# Editing a minibinder against a bacterial DUF3240 protein

Target, a bacterial DUF3240 domain-containing protein: MNTEMNAPHDEQGAEWIRLNLVFPPALEDAVTGTLMTDITLPGFTLLHAEGHSSDFTHASIREQVRGRIDRRVLWVVIERERVDSLLAALRQRIASNDVRWWMEPVMAMGRLV

Starting design, a 76-residue minibinder: SKDDEELLKAVAKELKARGLDNLDNPNVVVDVEHKGEEYYAAVNYDKDTDKVIVRLQHGDNERTLTIPRAEFEALM

Here is the predicted structure of the unmutated complex.
């Protein structure tokens, strides 16, 4: 009888996080290209979003008229220890202060089947 | 044009300063300031023509400049 919860992994178990990247549409090709060619990933999700009260330095005329700035949000779930190398790979192609990032711990994950 | 030459020089200098001057690396992007305006500059090398292609974007405006690789490297 094995009724034990799936306890935290042993002392060598991976810590998983969701990495968030937010950037202007102009940088989409560089960001996604880096992730698709330079790093082996399980996959990522790319969302189209709007920012409000954001810096309009590079905003289009339509964005300025509407008061909304187009943004891309990219999510990738990876082991925490891979974050530094992923950011380093991005920095090898992109030197822009308009790419923001943060990470969040993943409490649990899996495929449904 | 003279403005184009100044922009290309600004891009080349920024690539060198950031250590992003490996032109074989595709889709390199840097922020560049020129005459008080900020641009995203995407830099690619086309080996078929031996030219560097620089796409500059500011808002809705996009400008594409080309220059032989050797000339671009001399600007660094």
């Amino acid at each position: 009888m094995n009724t034990e919860m799936n306890a935290p992994h042993d002392e060598q178990g991976a810590e998983w996080i969701r990495l968030n990247l937010v950037f202007p549409p102009a940088l989409e090709d560089a960001v996604t290209g880096t992730l698709m060619t330079d790093i082996t990933l399980p996959g990522f999700t790319l969302l189209h979003a709007e920012g409000h009260s954001s810096d309009f330095t590079h905003a289009s005329i339509r964005e300025q008229v509407r008061g909304r700035i187009d943004r891309r949000v990219l999510w990738v779930v990876i082991e925490r220890e891979r974050v530094d190398s992923l950011l380093a790979a991005l920095r090898q192609r992109i030197a822009s202060n308009d790419v923001r990032w943060w990470m969040e711990p993943v409490m649990a994950m899996g495929r449904l089947v | 044009s003279k403005d184009d030459e100044e922009l290309l020089k600004a891009v080349a200098k920024e690539l060198k300063a950031r250590g992003l001057d490996n032109l074989d690396n595709p889709n390199v992007v840097v922020d560049v300031e020129h005459k008080g305006e900020e641009y995203y500059a995407a830099v690619n090398y086309d080996k078929d023509t031996d030219k560097v292609i620089v796409r500059l974007q500011h808002g809705d405006n996009e400008r594409t400049l080309t220059i032989p690789r050797a000339e671009f490297e001399a600007l660094m």

The site spans the target's R91 to D98 stretch, a patch from P24 to A30, and a loop around H58. The binder's first strand pairs backbone to backbone with target R93 and A95, while binder Y40 lies against target P24, A26, L27, H58 and D98.

All structures and binding effects here are a model's best guesses, not measurements. Each design is compared with the parent, the best design up to that point.

## R18->N/E38->R

The R18->N/E38->R variant's predicted grip on the target is tighter than before. In the binder's first helix, N18 rests on target A95 as R18 did. In its second strand, R38 only grazes target H58, where E38 lay against T57 and H58 and made a backbone hydrogen bond. Binder Y40 also loses H58, so the contacts do not explain the gain. Removing a negative charge near target D98 may help, but neither edit is tested alone. Both are carried forward.

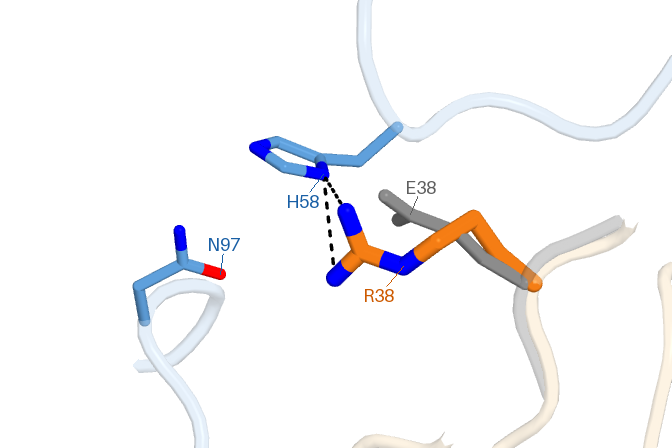
E38->R near target H58 and N97, with the old binder laid onto the new pose, the old side chain in gray, the new one in orange and target residues in blue. These views use one predicted model apiece and draw its polar contacts as dashes; a bond that most other predictions lack is treated as absent in the text.

## L20->I/N25->F

L20->I/N25->F, a pair of binder loop edits, is predicted to disfavor binding. L20 sits against target Q92, R93 and A95, whereas I20 merely brushes R91, Q92 and A95. F25 meets target Q92 and R93 more fully than N25 did. The poorer fit of isoleucine may outweigh this, though the edits cannot be separated. The parent stays.

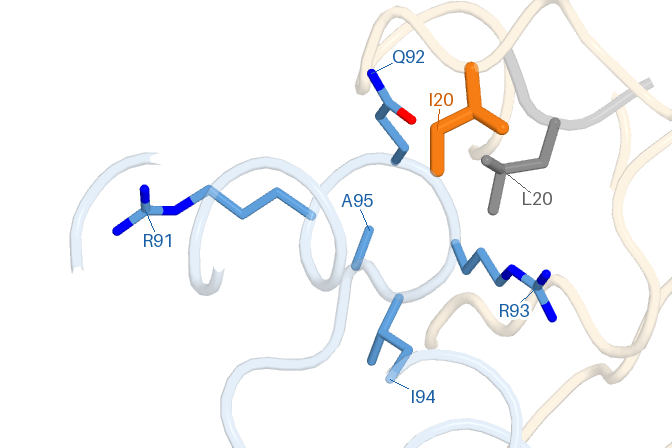
L20->I beside target R91 to A95.

## N27->D

Predicted affinity after N27->D stands about level with the parent's. Binder loop residue N27 rests on target A30, while D27 only skims A30 and R93. The new charge forms no salt bridge with that arginine, and the edit is not kept.

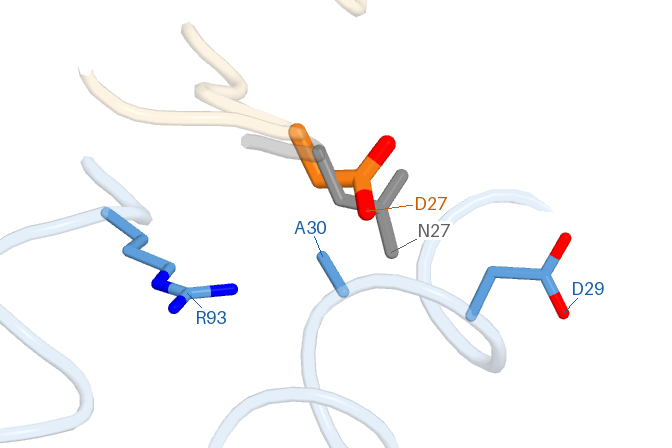
N27->D with target D29, A30 and R93.

## N18->D

The N18->D variant's modelled grip is no tighter or looser than before. Aspartate has nearly the shape of asparagine and lies against target A95 in the same way, so the charge appears tolerated. The parent keeps N18.

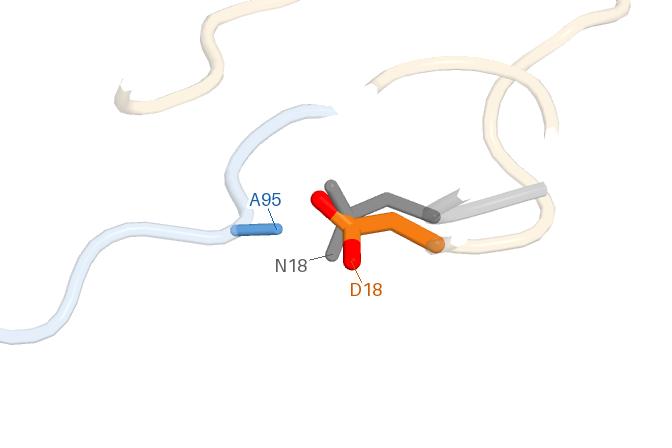
N18->D next to target A95.

## V28->L

V28->L, in the binder's first strand, favors binding in the prediction. Both side chains lie against target R93, but binder L20 and V29 now also reach target I94. The longer leucine may settle this nonpolar cluster more snugly, enough to offset a lost salt bridge between binder R55 and target D29. This design becomes the parent.

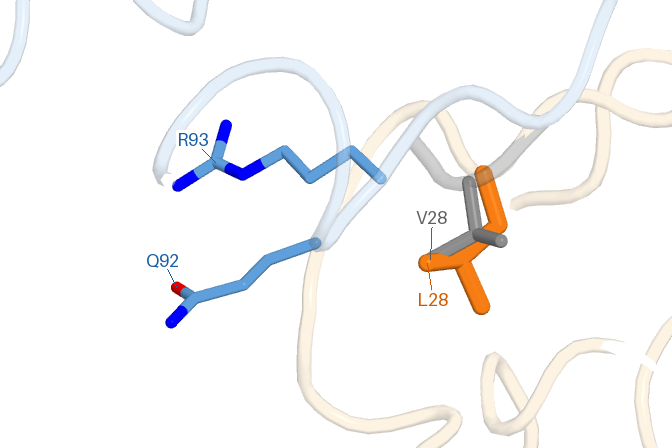
V28->L with target Q92 and R93.

## N18->I

Computed affinity after N18->I stands far below the parent's. I18 hardly reaches target A95, on which N18 rested, and nearby binder L20 comes away from target Q92, R93 and I94. A side chain branched at its first carbon suits helices poorly and may displace the following loop. The edit is dropped.

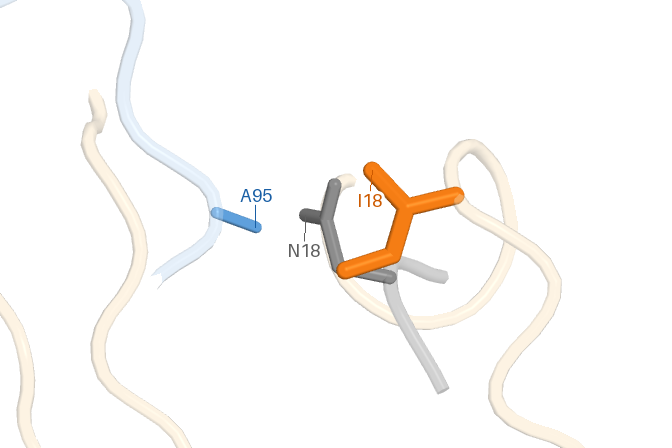
N18->I next to target A95.

## N18->V

The N18->V variant's predicted grip is looser than before. V18 keeps the contact with target A95, and binder E33 gains a hydrogen bond to target H58, yet binder L20 again loses target Q92, R93 and I94. Valine branches as isoleucine does, which suggests that the cost lies in disturbing L20. N18 stays.

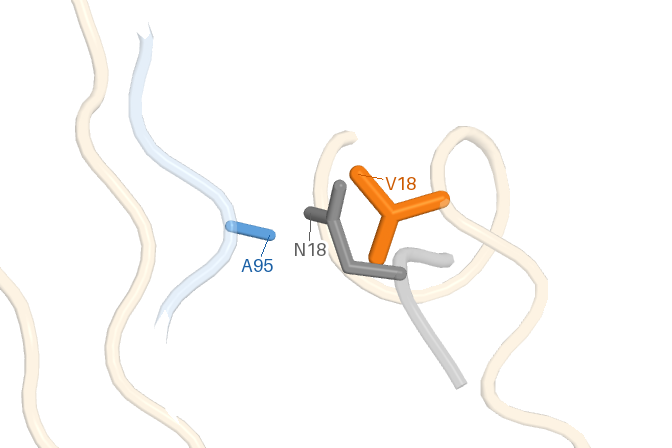
N18->V next to target A95.

## N61->S

N61->S has a neutral influence on predicted binding. At this position in the binder's fourth strand, neither asparagine nor serine touches the target consistently, which probably explains why size matters little. The parent is unchanged.

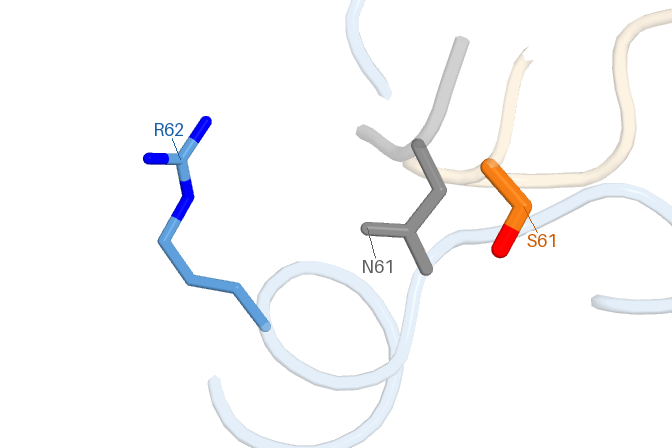
N61->S near target R62.

## N61->E

Expected affinity after N61->E stands level with the parent's. Glutamate could in principle pair with nearby target R62, but like N61 it finds no lasting partner. The edit is not kept.

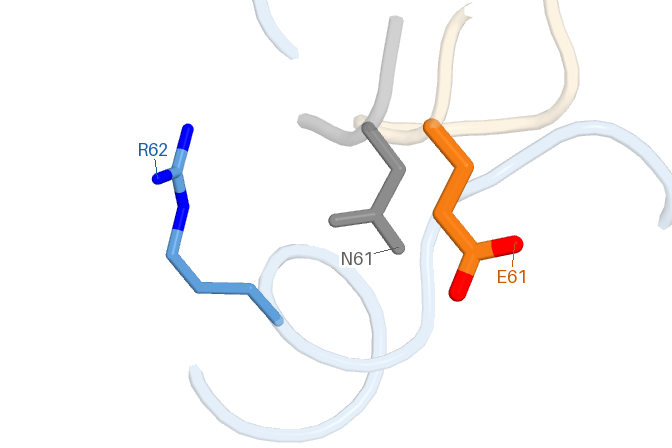
N61->E near target R62.

## V29->I

The V29->I variant's computed grip is about the same as before. In the binder's first strand, I29 retains valine's backbone hydrogen bonds to target R93 and A95 and its contacts with L27 and I94. It also reaches target A30, and binder D60 gains a salt bridge to target R62. The extra carbon seems to fit without adding much, and V29 stays.

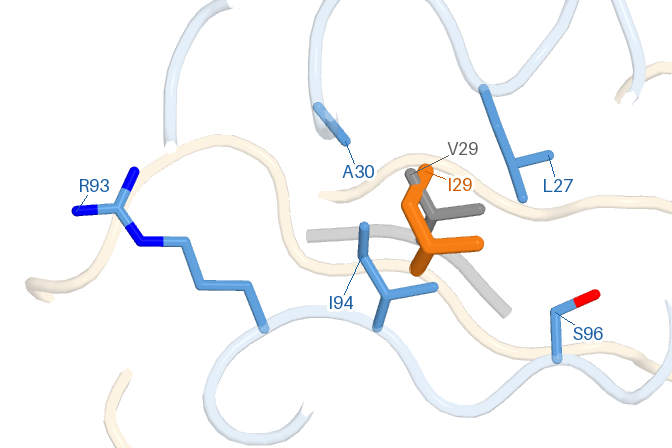
V29->I among target L27, A30, R93, I94 and S96.

## V29->W

V29->W is predicted to strongly disfavor binding. The model can no longer place the binder reliably, so there are no new contacts to read. Tryptophan is probably too bulky for the space valine fills by target L27 and I94, and would push the paired backbones apart. The edit is dropped.

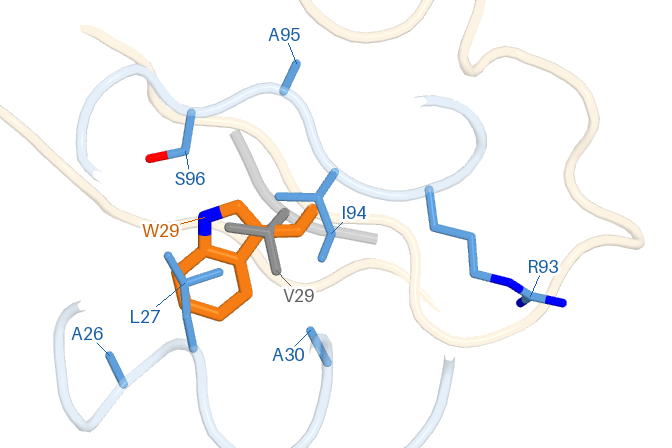
V29->W with target A26, L27, A30 and R93 to S96.

## Y40->F

Predicted affinity after Y40->F stands below the parent's. The ring, on the binder's second strand, still lies against target P24, A26, L27 and D98, but without the hydroxyl it cannot hydrogen-bond to D98. A ring this close to a carboxylate seems to need that polar tip. Y40 stays.

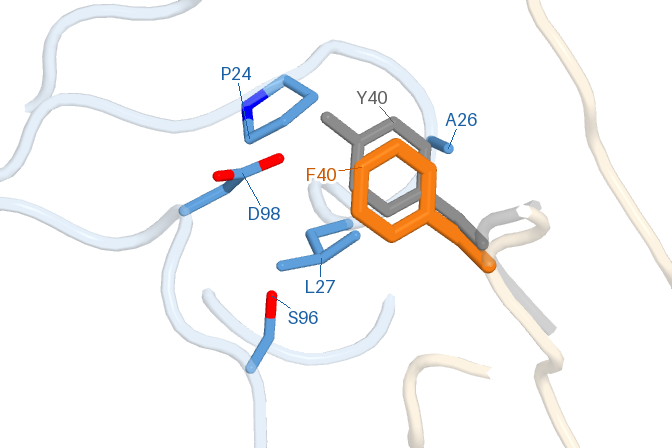
Y40->F among target P24, A26, L27, S96 and D98.

## L20->Y/Q57->E

The L20->Y/Q57->E variant's modelled grip is no tighter or looser than before. Y20 covers target Q92 to A95 as leucine did and adds hydrogen bonds to the backbone of R91, I94 and A95. In the binder's third strand, E57 rests on target A26 just as Q57 did. The new bonds may only replace bonds to water, or the edits may cancel. Neither is kept.

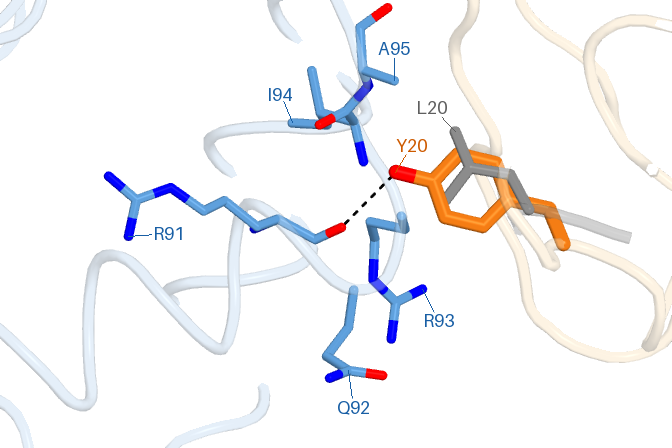
L20->Y beside target R91 to A95.

## A42->I

A42->I, in the binder's second strand, favors binding in the model. Alanine has no lasting target contact, while isoleucine just reaches target A26 and L27. Binder Y40 gives up target A26, and binder R38 settles against target T57 and H58, with a backbone hydrogen bond to the latter. Isoleucine suits strands and may fill a gap by the nonpolar patch, though its own contact is light. This design becomes the parent.

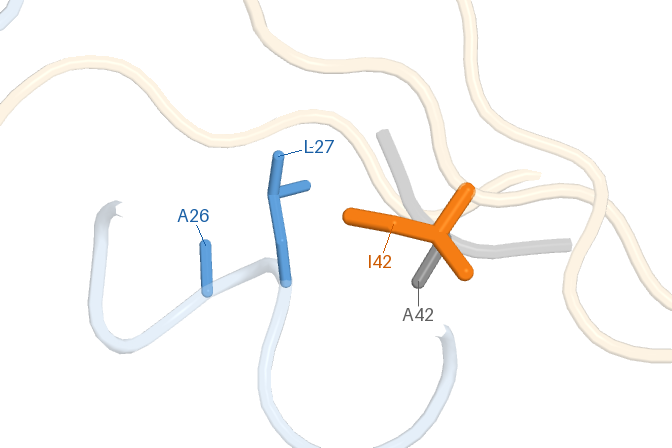
A42->I facing target A26 and L27.

## L20->D/R38->I

Computed affinity after L20->D/R38->I stands far below the parent's, and no dependable binding pose emerges. In the parent, L20 covers target Q92 to A95 and R38 lies along T57 and H58. A short, charged aspartate is a poor stand-in for leucine against target I94 and A95, but either edit could be responsible. Both are dropped.

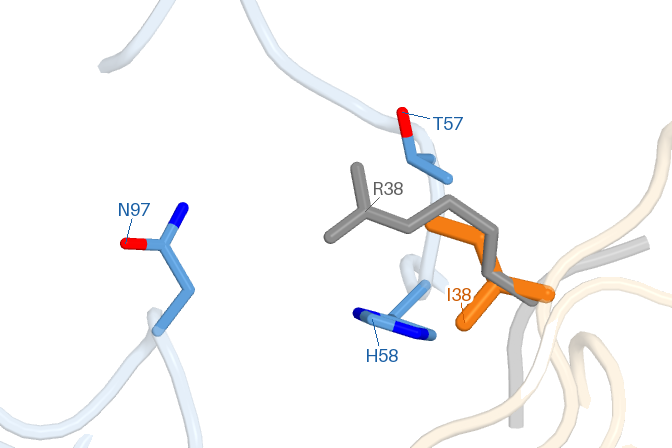
R38->I near target T57, H58 and N97, with the variant laid onto the parent's pose.

## D31->N

The D31->N variant's predicted grip is looser than before. In the binder's first strand, N31 keeps aspartate's contact and hydrogen bond with target S96 but loses the bond to the backbone of N97. Binder R38 shifts toward target N97 and D98, giving up T57 and its bond to H58. The carboxylate is probably the better acceptor for this target loop, and D31 stays.

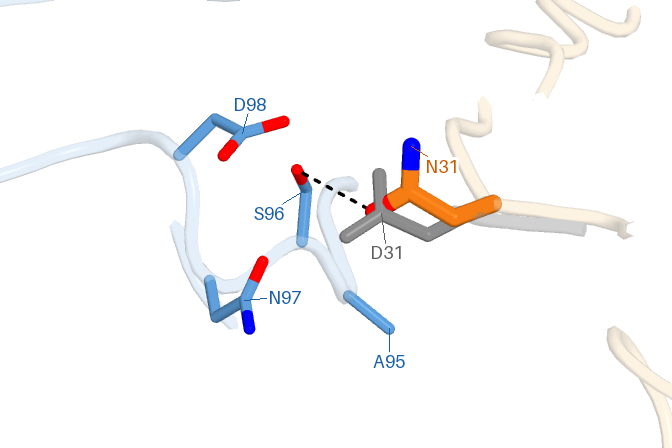
D31->N with target A95 to D98.

## D31->L/G59->N

D31->L/G59->N is expected to strongly disfavor binding. Leucine cannot make aspartate's hydrogen bonds to target S96 and N97 and only brushes A95. In a binder loop, N59 loses glycine's backbone bond to target H58 and just grazes A59. Polar anchors vanish at both places, so the loss cannot be assigned to one edit. Neither is kept.

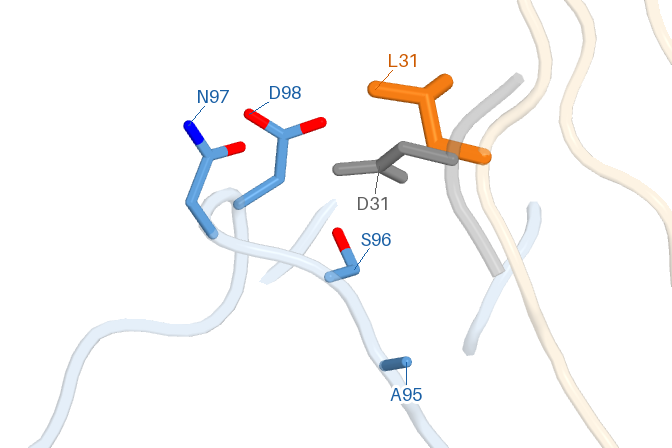
D31->L with target A95 to D98.

## P26->Q/L28->K

Modelled affinity after P26->Q/L28->K stands below the parent's. Binder loop residue P26 and strand residue L28 both lie against target R93. Q26 trades that contact for a backbone hydrogen bond, K28 hardly touches the arginine, and binder L20 loses target I94 and A95. Lysine's like charge or the loss of proline's rigidity could each loosen this cluster. The parent stays.

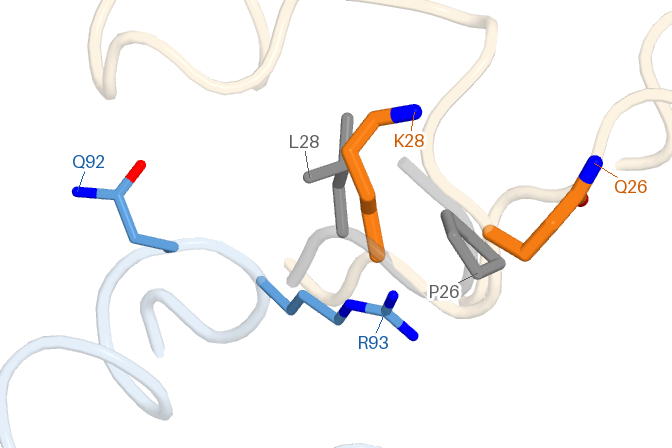
P26->Q/L28->K with target Q92 and R93.

## R38->L/Y40->L

The R38->L/Y40->L variant's predicted grip is about the same as before. L38 leaves target T57 and H58, and L40 keeps target P24 and L27 but loses tyrosine's hydrogen bonds to H58 and D98. Binder G59 also loses its bond to H58, while binder I42 presses closer to target L27. Nonpolar contact may compensate, and leucine, unlike phenylalanine, stays clear of D98, but the contacts do not fully explain the result. Neither edit is kept.

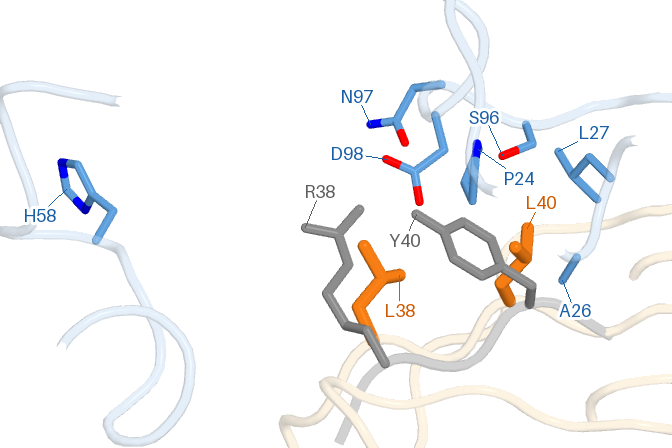
R38->L/Y40->L among target P24, A26, L27, H58 and S96 to D98.

## The resulting design

The best design carries R18->N/V28->L/E38->R/A42->I. It is predicted to bind far better than the starting design, and its interface is modelled with confidence.

Final sequence: SKDDEELLKAVAKELKANGLDNLDNPNLVVDVEHKGERYYAIVNYDKDTDKVIVRLQHGDNERTLTIPRAEFEALM

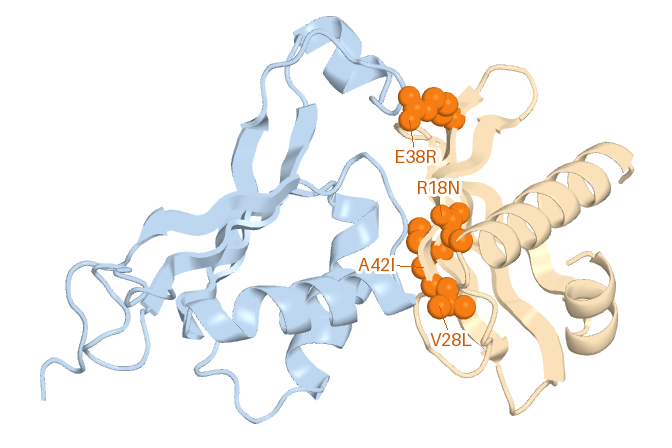
The whole final complex, with the target in pale blue, the binder in pale orange and the side chains that differ from the start as orange spheres.

## What this target wants from a binder

The predictions favor a binder strand paired with the backbone of target R93 and A95. Binder position 29 needs a compact nonpolar side chain, valine or isoleucine, against target L27 and I94, and tryptophan should be avoided. At binder position 31, aspartate is preferred for its hydrogen bonds to target S96 and N97.

Around target Q92 to A95, the model favors leucine at binder positions 20 and 28, with P26 alongside. Tyrosine appears tolerated at 20, whereas designs with isoleucine or aspartate there, or lysine at 28, fare worse, though each carries a second edit. Binder position 18 accepts asparagine or aspartate, while valine and especially isoleucine seem to pull L20 off the target.

Facing target P24, A26 and L27, the predictions favor isoleucine over alanine at binder position 42 and tyrosine over phenylalanine at 40. Binder R38 and Y40 engage target H58 in the final design, but replacing both with leucine is neutral, so those contacts look dispensable. The edits tried at binder positions 27 and 61 make little predicted difference.